Interviewer: The binder covers a patch of helices and loops on a STAS-like domain-containing protein from Aliarcobacter skirrowii, where hydrophobic side chains lie among polar ones.

The target is: MKIDIKEVIQRPQATVRTDGVKVYEAIEKLLDNKEKVEVDFSKITMVVSSFLNAAIGKLYGKYDEQFINENVKMIGLCEDDMELLNDIVIPNAKSFFENQNRIEKIEKNILGE

The starting design, a 63-residue minibinder, is: SRRKRIMKKIKKQLFDLFTPLDYMELDVKALGGEEADKTVKIIRTIRGIALEIFIELFKNDPN

This is the structural model for those sequences.
């Protein structure tokens, strides 16, 4: 299933965090319906990390990395932006949500046994 | 080119600047309350100013 980002956010600039949340919700809906997702940046002229953190990074708070790798594909993203996604956006998202999961596990073991 | 290498470096620096602000906003929202709400607005203001840097430098140089 293809998500046309320009159709979702109604502008060619993917620069706003709240627009990133809209794209995340579209991806989440398809994944929860057991569909593979192609995230199409081909009509997008500008991408900023705050958009990518909200749209793509947020997936790592709900889904395992292997599941994301198998079910979510980026298409039409230029080489420089794909590099920034892989080297900055994804590693920081993994670190953020991994830390939250570890804290929650410790709290459950201490408080709820 | 030298210009292209510098612009790529700046874009990476801006990505590194926005990302801590995004995650700080999430952490501050989790604190809750009036002080947290005020702090989120400050974080959003800082991010908005930084976005102006990105737009100004890259408005005629998409890559």
């Amino acid at each position: 299933m293809k998500i046309d980002i320009k159709e979702v956010i109604q502008r060619p600039q993917a620069t706003v965090r709240t627009d990133g949340v809209k794209v995340y919700e579209a991806i989440e809906k398809l994944l929860d319906n057991k569909e593979k997702v192609e995230v199409d940046f081909s009509k997008i002229t500008m991408v900023v990390s705050s958009f990518l953190n909200a749209a793509i990074g947020k997936l790592y708070g709900k889904y395992d990395e292997q599941f994301i790798n198998e079910n979510v594909k980026m298409i039409g993203l230029c080489e420089d932006d794909m590099e920034l996604l892989n080297d900055i956006v994804i590693p920081n998202a993994k670190s953020f949500f991994e830390n939250q999961n570890r804290i929650e596990k410790i709290e459950k073991n201490i408080l709820g046994e | 080119s030298r210009r292209k290498r510098i612009m790529k470096k700046i874009k990476k620096q801006l990505f590194d600047l926005f990302t801590p602000l995004d995650y700080m906003e999430l952490d501050v929202k989790a604190l809750g309350g009036e002080e947290a709400d005020k702090t989120v607005k400050i974080i959003r203001t800082i991010r908005g100013i930084a976005l102006e840097i990105f737009i100004e430098l890259f408005k005629n140089d998409p890559n």

How do they meet?

Designer: The binder's first helix runs across target V48, S49, S50 and N53, reaching L84, I88, N92 and F96. Its second helix rests on target T15, M46 and V48. All structures and outcomes here are computed predictions, not measurements.

Interviewer: What does L51→F do in the binder's second helix?

Designer: It is predicted to be severely damaging. Leucine sits against target T15 and V48, whereas the variant has no reliable placement on the target. A rigid aromatic ring may fit that space poorly.

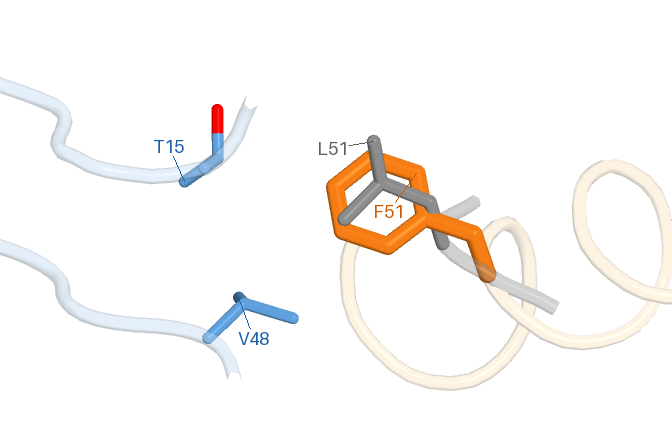
L51→F beside target T15 and V48, with the old side chain gray, the new one orange and target residues blue. Throughout, dashed lines are the polar contacts of just the one model drawn; the text goes by what most predictions agree on, which may be fewer bonds.

Interviewer: And F15→W + Y23→I + F54→Y + P62→D?

Designer: This variant underperforms badly in silico. The parent's F15 lies among target V48, L84 and I88, its Y23 against N92, A93 and F96, and its F54 on M46 and V48, while P62 grazes T45. With these aromatic contacts altered together and no convincing complex emerging, no single replacement can be blamed.

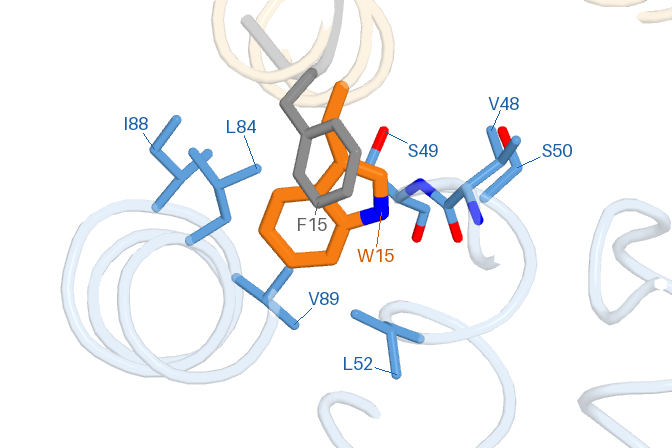
F15→W, overlaid on the parent's pose, near target V48, S49, L84 and I88.

Interviewer: What about F58→L, in the second helix?

Designer: The predicted damage is large, with no dependable binding pose. F58 only brushes target M46, so its contacts don't explain this. The ring might support the binder's own fold.

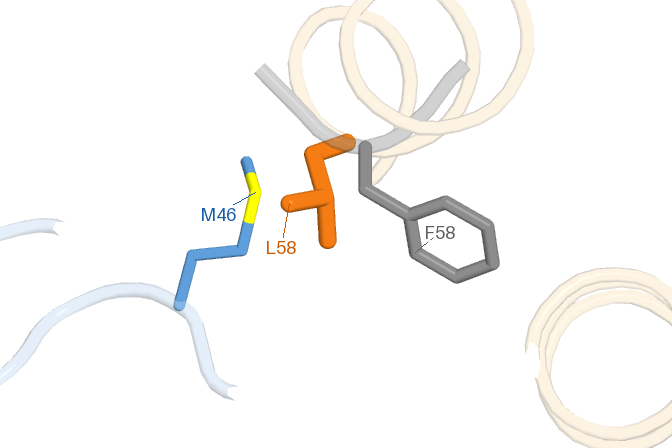
F58→L beside target M46.

Interviewer: How does D16→S + L26→N + L51→N + K59→F fare?

Designer: It falls far below the parent in silico, and its placement is uncertain. Binder D16 and K59 hardly reach the target, but L26 covers target F96 and L51 meets T15 and V48. Making both leucines polar plausibly costs hydrophobic packing, though neither replacement is isolated.

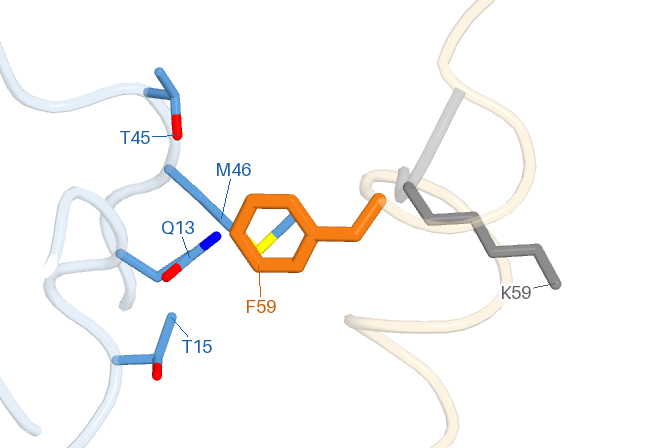
K59→F, overlaid on the parent's pose, near target Q13, T15, T45 and M46.

Interviewer: What happens with F15→N in the first helix?

Designer: It is predicted to be strongly advantageous and becomes the parent. Phenylalanine lies against target V48, S49, L52, L84, I88 and V89, with a backbone hydrogen bond to S49. Asparagine keeps that bond and the contacts with S49 and L84, adding hydrogen bonds to the serine's backbone and side chain. Binder F18, I55 and P62 gain contact with target S50, M46 and T45 respectively, while K8 and K11 each lose a salt bridge. Satisfying S49 apparently matters more than burying a large ring.

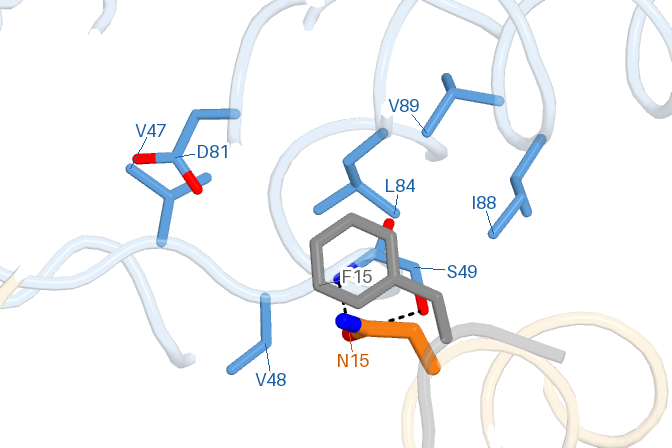
F15→N among target V48, S49, L84 and I88.

Interviewer: From there, what of N15→R + Y23→F + L26→V + P62→L?

Designer: The combination is predicted to be very damaging and yields no trustworthy pose. It removes the asparagine bonded to target S49, alters both residues covering F96, and replaces the proline on T45. Long, charged arginine may be unable to reproduce the S49 bonds, but the other replacements could contribute.

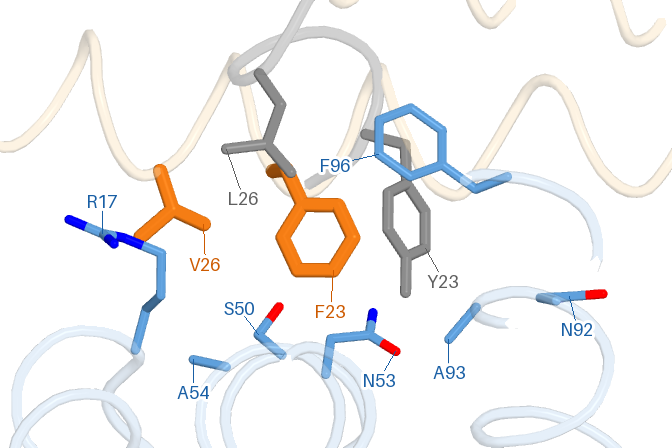
Y23→F and L26→V near target N92, A93 and F96.

Interviewer: And D16→R + F18→Y + Y23→F + N63→S?

Designer: That plainly underperforms in silico. Binder R16 gains packing on target I88, and F23 keeps the tyrosine's partners. However, Y18 holds only V48, losing S50, and the terminal S63 loses C78 while still hydrogen bonding to T45 and D81. Those losses may outweigh the gain.

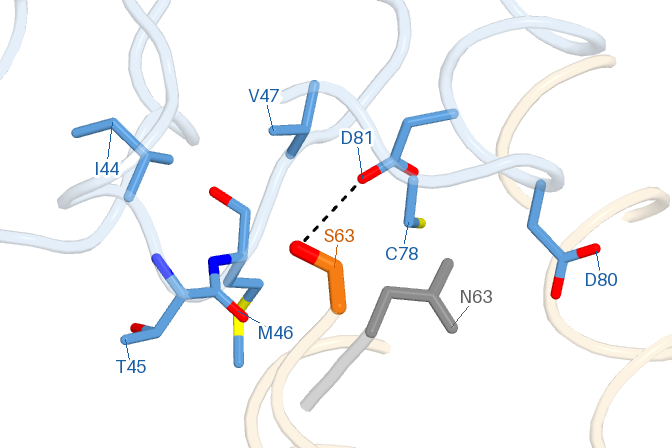
N63→S near target T45, C78 and D81.

Interviewer: What does R47→Q + L51→F + I55→Q + K59→M do?

Designer: It underperforms by a wide margin in silico. Binder Q47 removes a positive charge near target R17, and M59 reaches Q13 and T15. But F51 loses V48, and Q55 gives up isoleucine's contacts with T15 and M46. Weaker hydrophobic packing by the second helix is a plausible cause, consistent with L51→F alone.

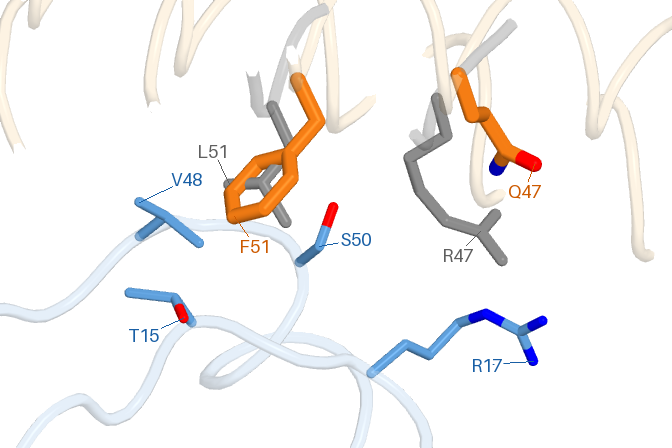
L51→F and R47→Q near target T15, R17 and V48.

Interviewer: How about D16→L alone?

Designer: It is predicted to be tolerated, about level with the parent, which stays. Leucine rests on target I88, which aspartate only skims, and binder N63 trades C78 for more contact with T45 and M46. The added hydrophobic contact brings no evident benefit.

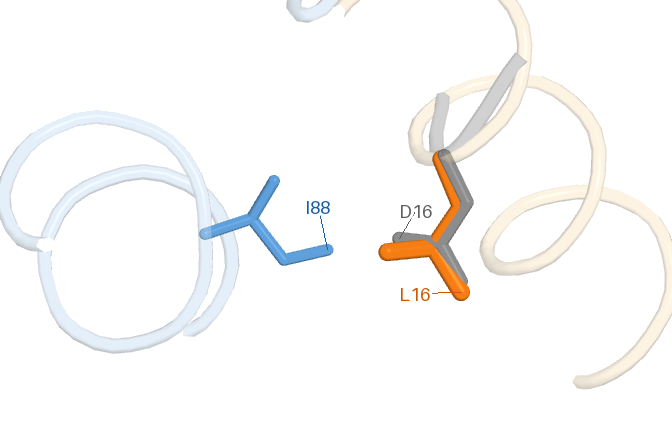
D16→L beside target I88.

Interviewer: What follows from T19→N + Y23→G + R47→T + I55→E?

Designer: Heavy damage is predicted, and the binder finds no credible position. The parent's T19 hydrogen bonds to target N53 and touches N92, and its R47 lies near R17. Glycine removes the ring against F96 and may loosen the helix, while glutamate puts charge where isoleucine meets T15 and M46. Their separate effects are unknown.

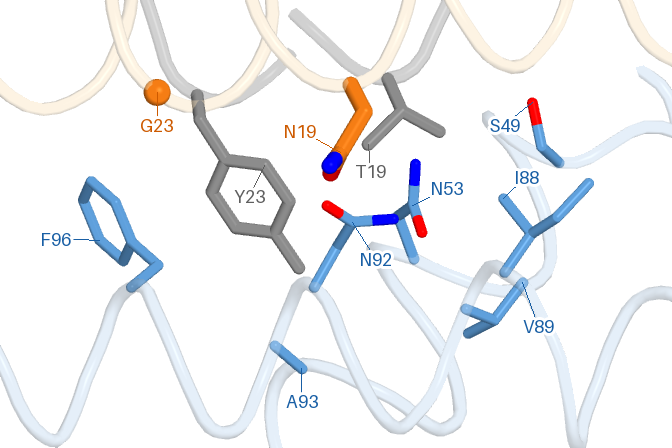
T19→N and Y23→G, overlaid on the parent's pose, near target N53, N92 and F96.

Interviewer: And E25→S, in the first helix?

Designer: In silico, it underperforms sharply. Glutamate just reaches target R17, and serine makes no lasting contact. So small a loss doesn't explain the result, though negative charge near R17 or glutamate's greater helix propensity may matter.

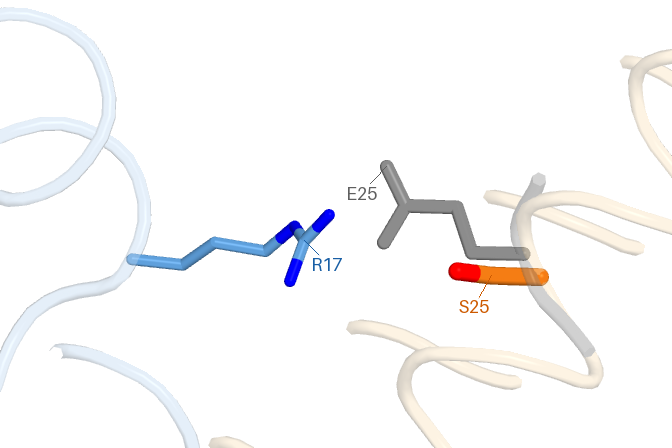
E25→S near target R17.

Interviewer: What about D16→E?

Designer: The prediction is essentially neutral, so the parent is kept. Glutamate skims target I88 just as aspartate does, and binder F18 loses contact with S50. Together with the leucine result, this suggests a permissive position at the rim.

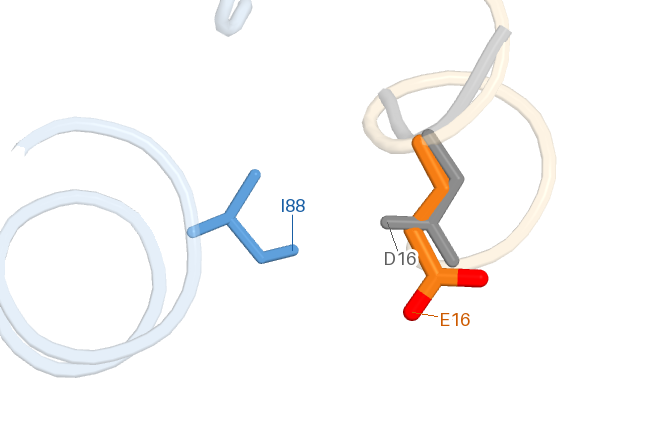
D16→E beside target I88.

Interviewer: What does D22→N do, midway along the first helix?

Designer: It is predicted to be highly damaging. Aspartate forms a salt bridge with target R17 and hydrogen bonds to S50 and N53. Asparagine still bonds to S50 but loses R17 and N53, and the binder shifts. Since the side chains are similar in size, the charge probably matters.

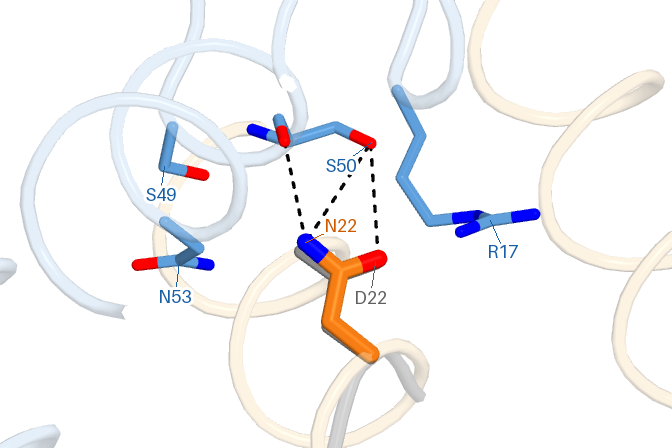
D22→N among target R17, S50 and N53.

Interviewer: And D22→Y?

Designer: Tyrosine, too, greatly underperforms in silico. Its ring lies against target R17, N53 and A54, without aspartate's salt bridge or hydrogen bonds. Binder E25 now pairs with R17, but that apparently cannot replace the polar network.

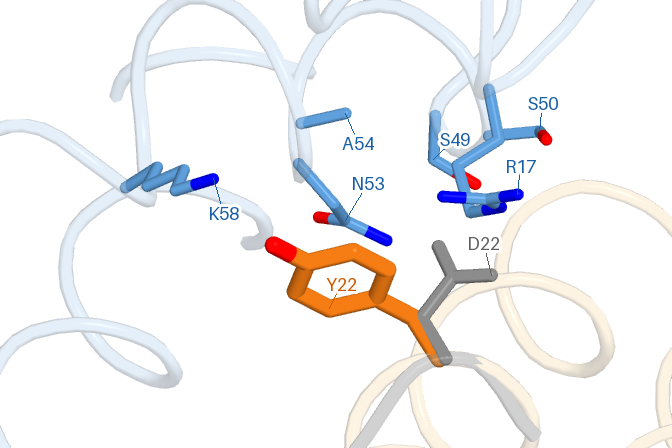
D22→Y among target R17, S50, N53 and A54.

Interviewer: What about D22→R?

Designer: Severe damage is predicted, with no well-defined complex. Arginine brings positive charge to the spot where aspartate pairs with target R17, so repulsion is likely. Every replacement here removes the negative charge, and each fares poorly.

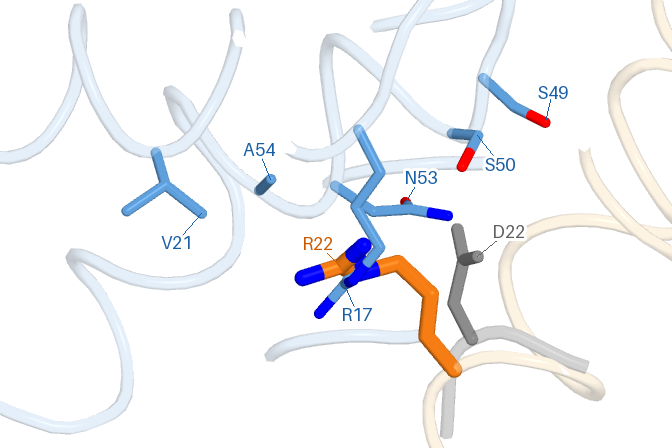
D22→R, overlaid on the parent's pose, near target R17, S50 and N53.

Interviewer: How does K4→R + P20→A + K41→E + I42→R fare?

Designer: It far outperforms the parent in silico and is carried forward. None of these positions steadily touches the target, before or after. Binder K8 even loses its salt bridge to target D80, and I55 and P62 lose M46 and T45, so contacts don't explain the gain. Alanine may regularize the first helix where proline interrupts backbone hydrogen bonding, but no variant isolates it.

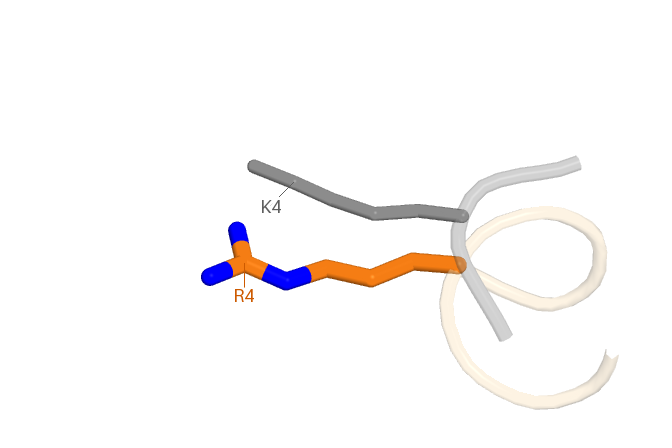
K4→R, with no target residue close enough to be drawn.

Interviewer: Which design is best overall?

Designer: The one carrying K4→R + F15→N + P20→A + K41→E + I42→R. It far outperforms the start in silico and has a confidently predicted interface.

Its sequence is: SRRRRIMKKIKKQLNDLFTALDYMELDVKALGGEEADKTVERIRTIRGIALEIFIELFKNDPN

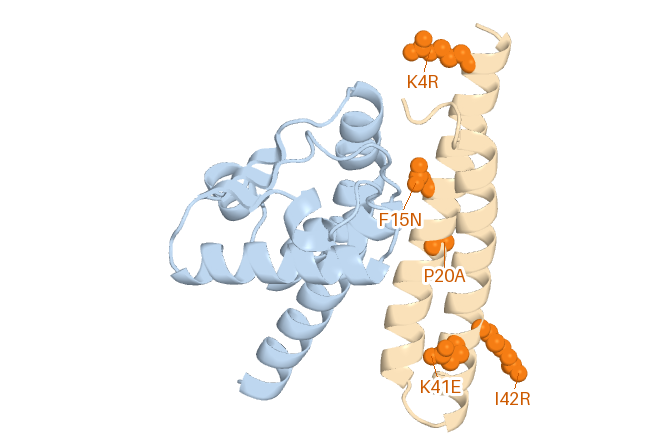
The final complex, with the target pale blue, the binder pale orange and side chains that differ from the start as orange spheres.

Interviewer: What does this target want from a binder?

Designer: The predictions favor a polar center with hydrophobic flanks. At the center, they favor asparagine at binder position 15, bonded to target S49, and aspartate at 22, engaging R17, S50 and N53. Between them, binder T19 hydrogen bonds to S49 and N53.

On one flank, binder Y23 and L26 cover target F96. On the other, F18, L51 and F54 cover target V48, T15 and M46. Of these, only position 51 is changed alone, and leucine is preferred to phenylalanine. Binder position 16 accepts either an acid or leucine, and the set of replacements that removes the helical proline is favored.

The predictions argue against neutral or positive residues at 22, a ring at 51 and, less certainly, polar replacements in the hydrophobic flanks. They also discourage trimming binder E25 or F58, however little those residues touch the target.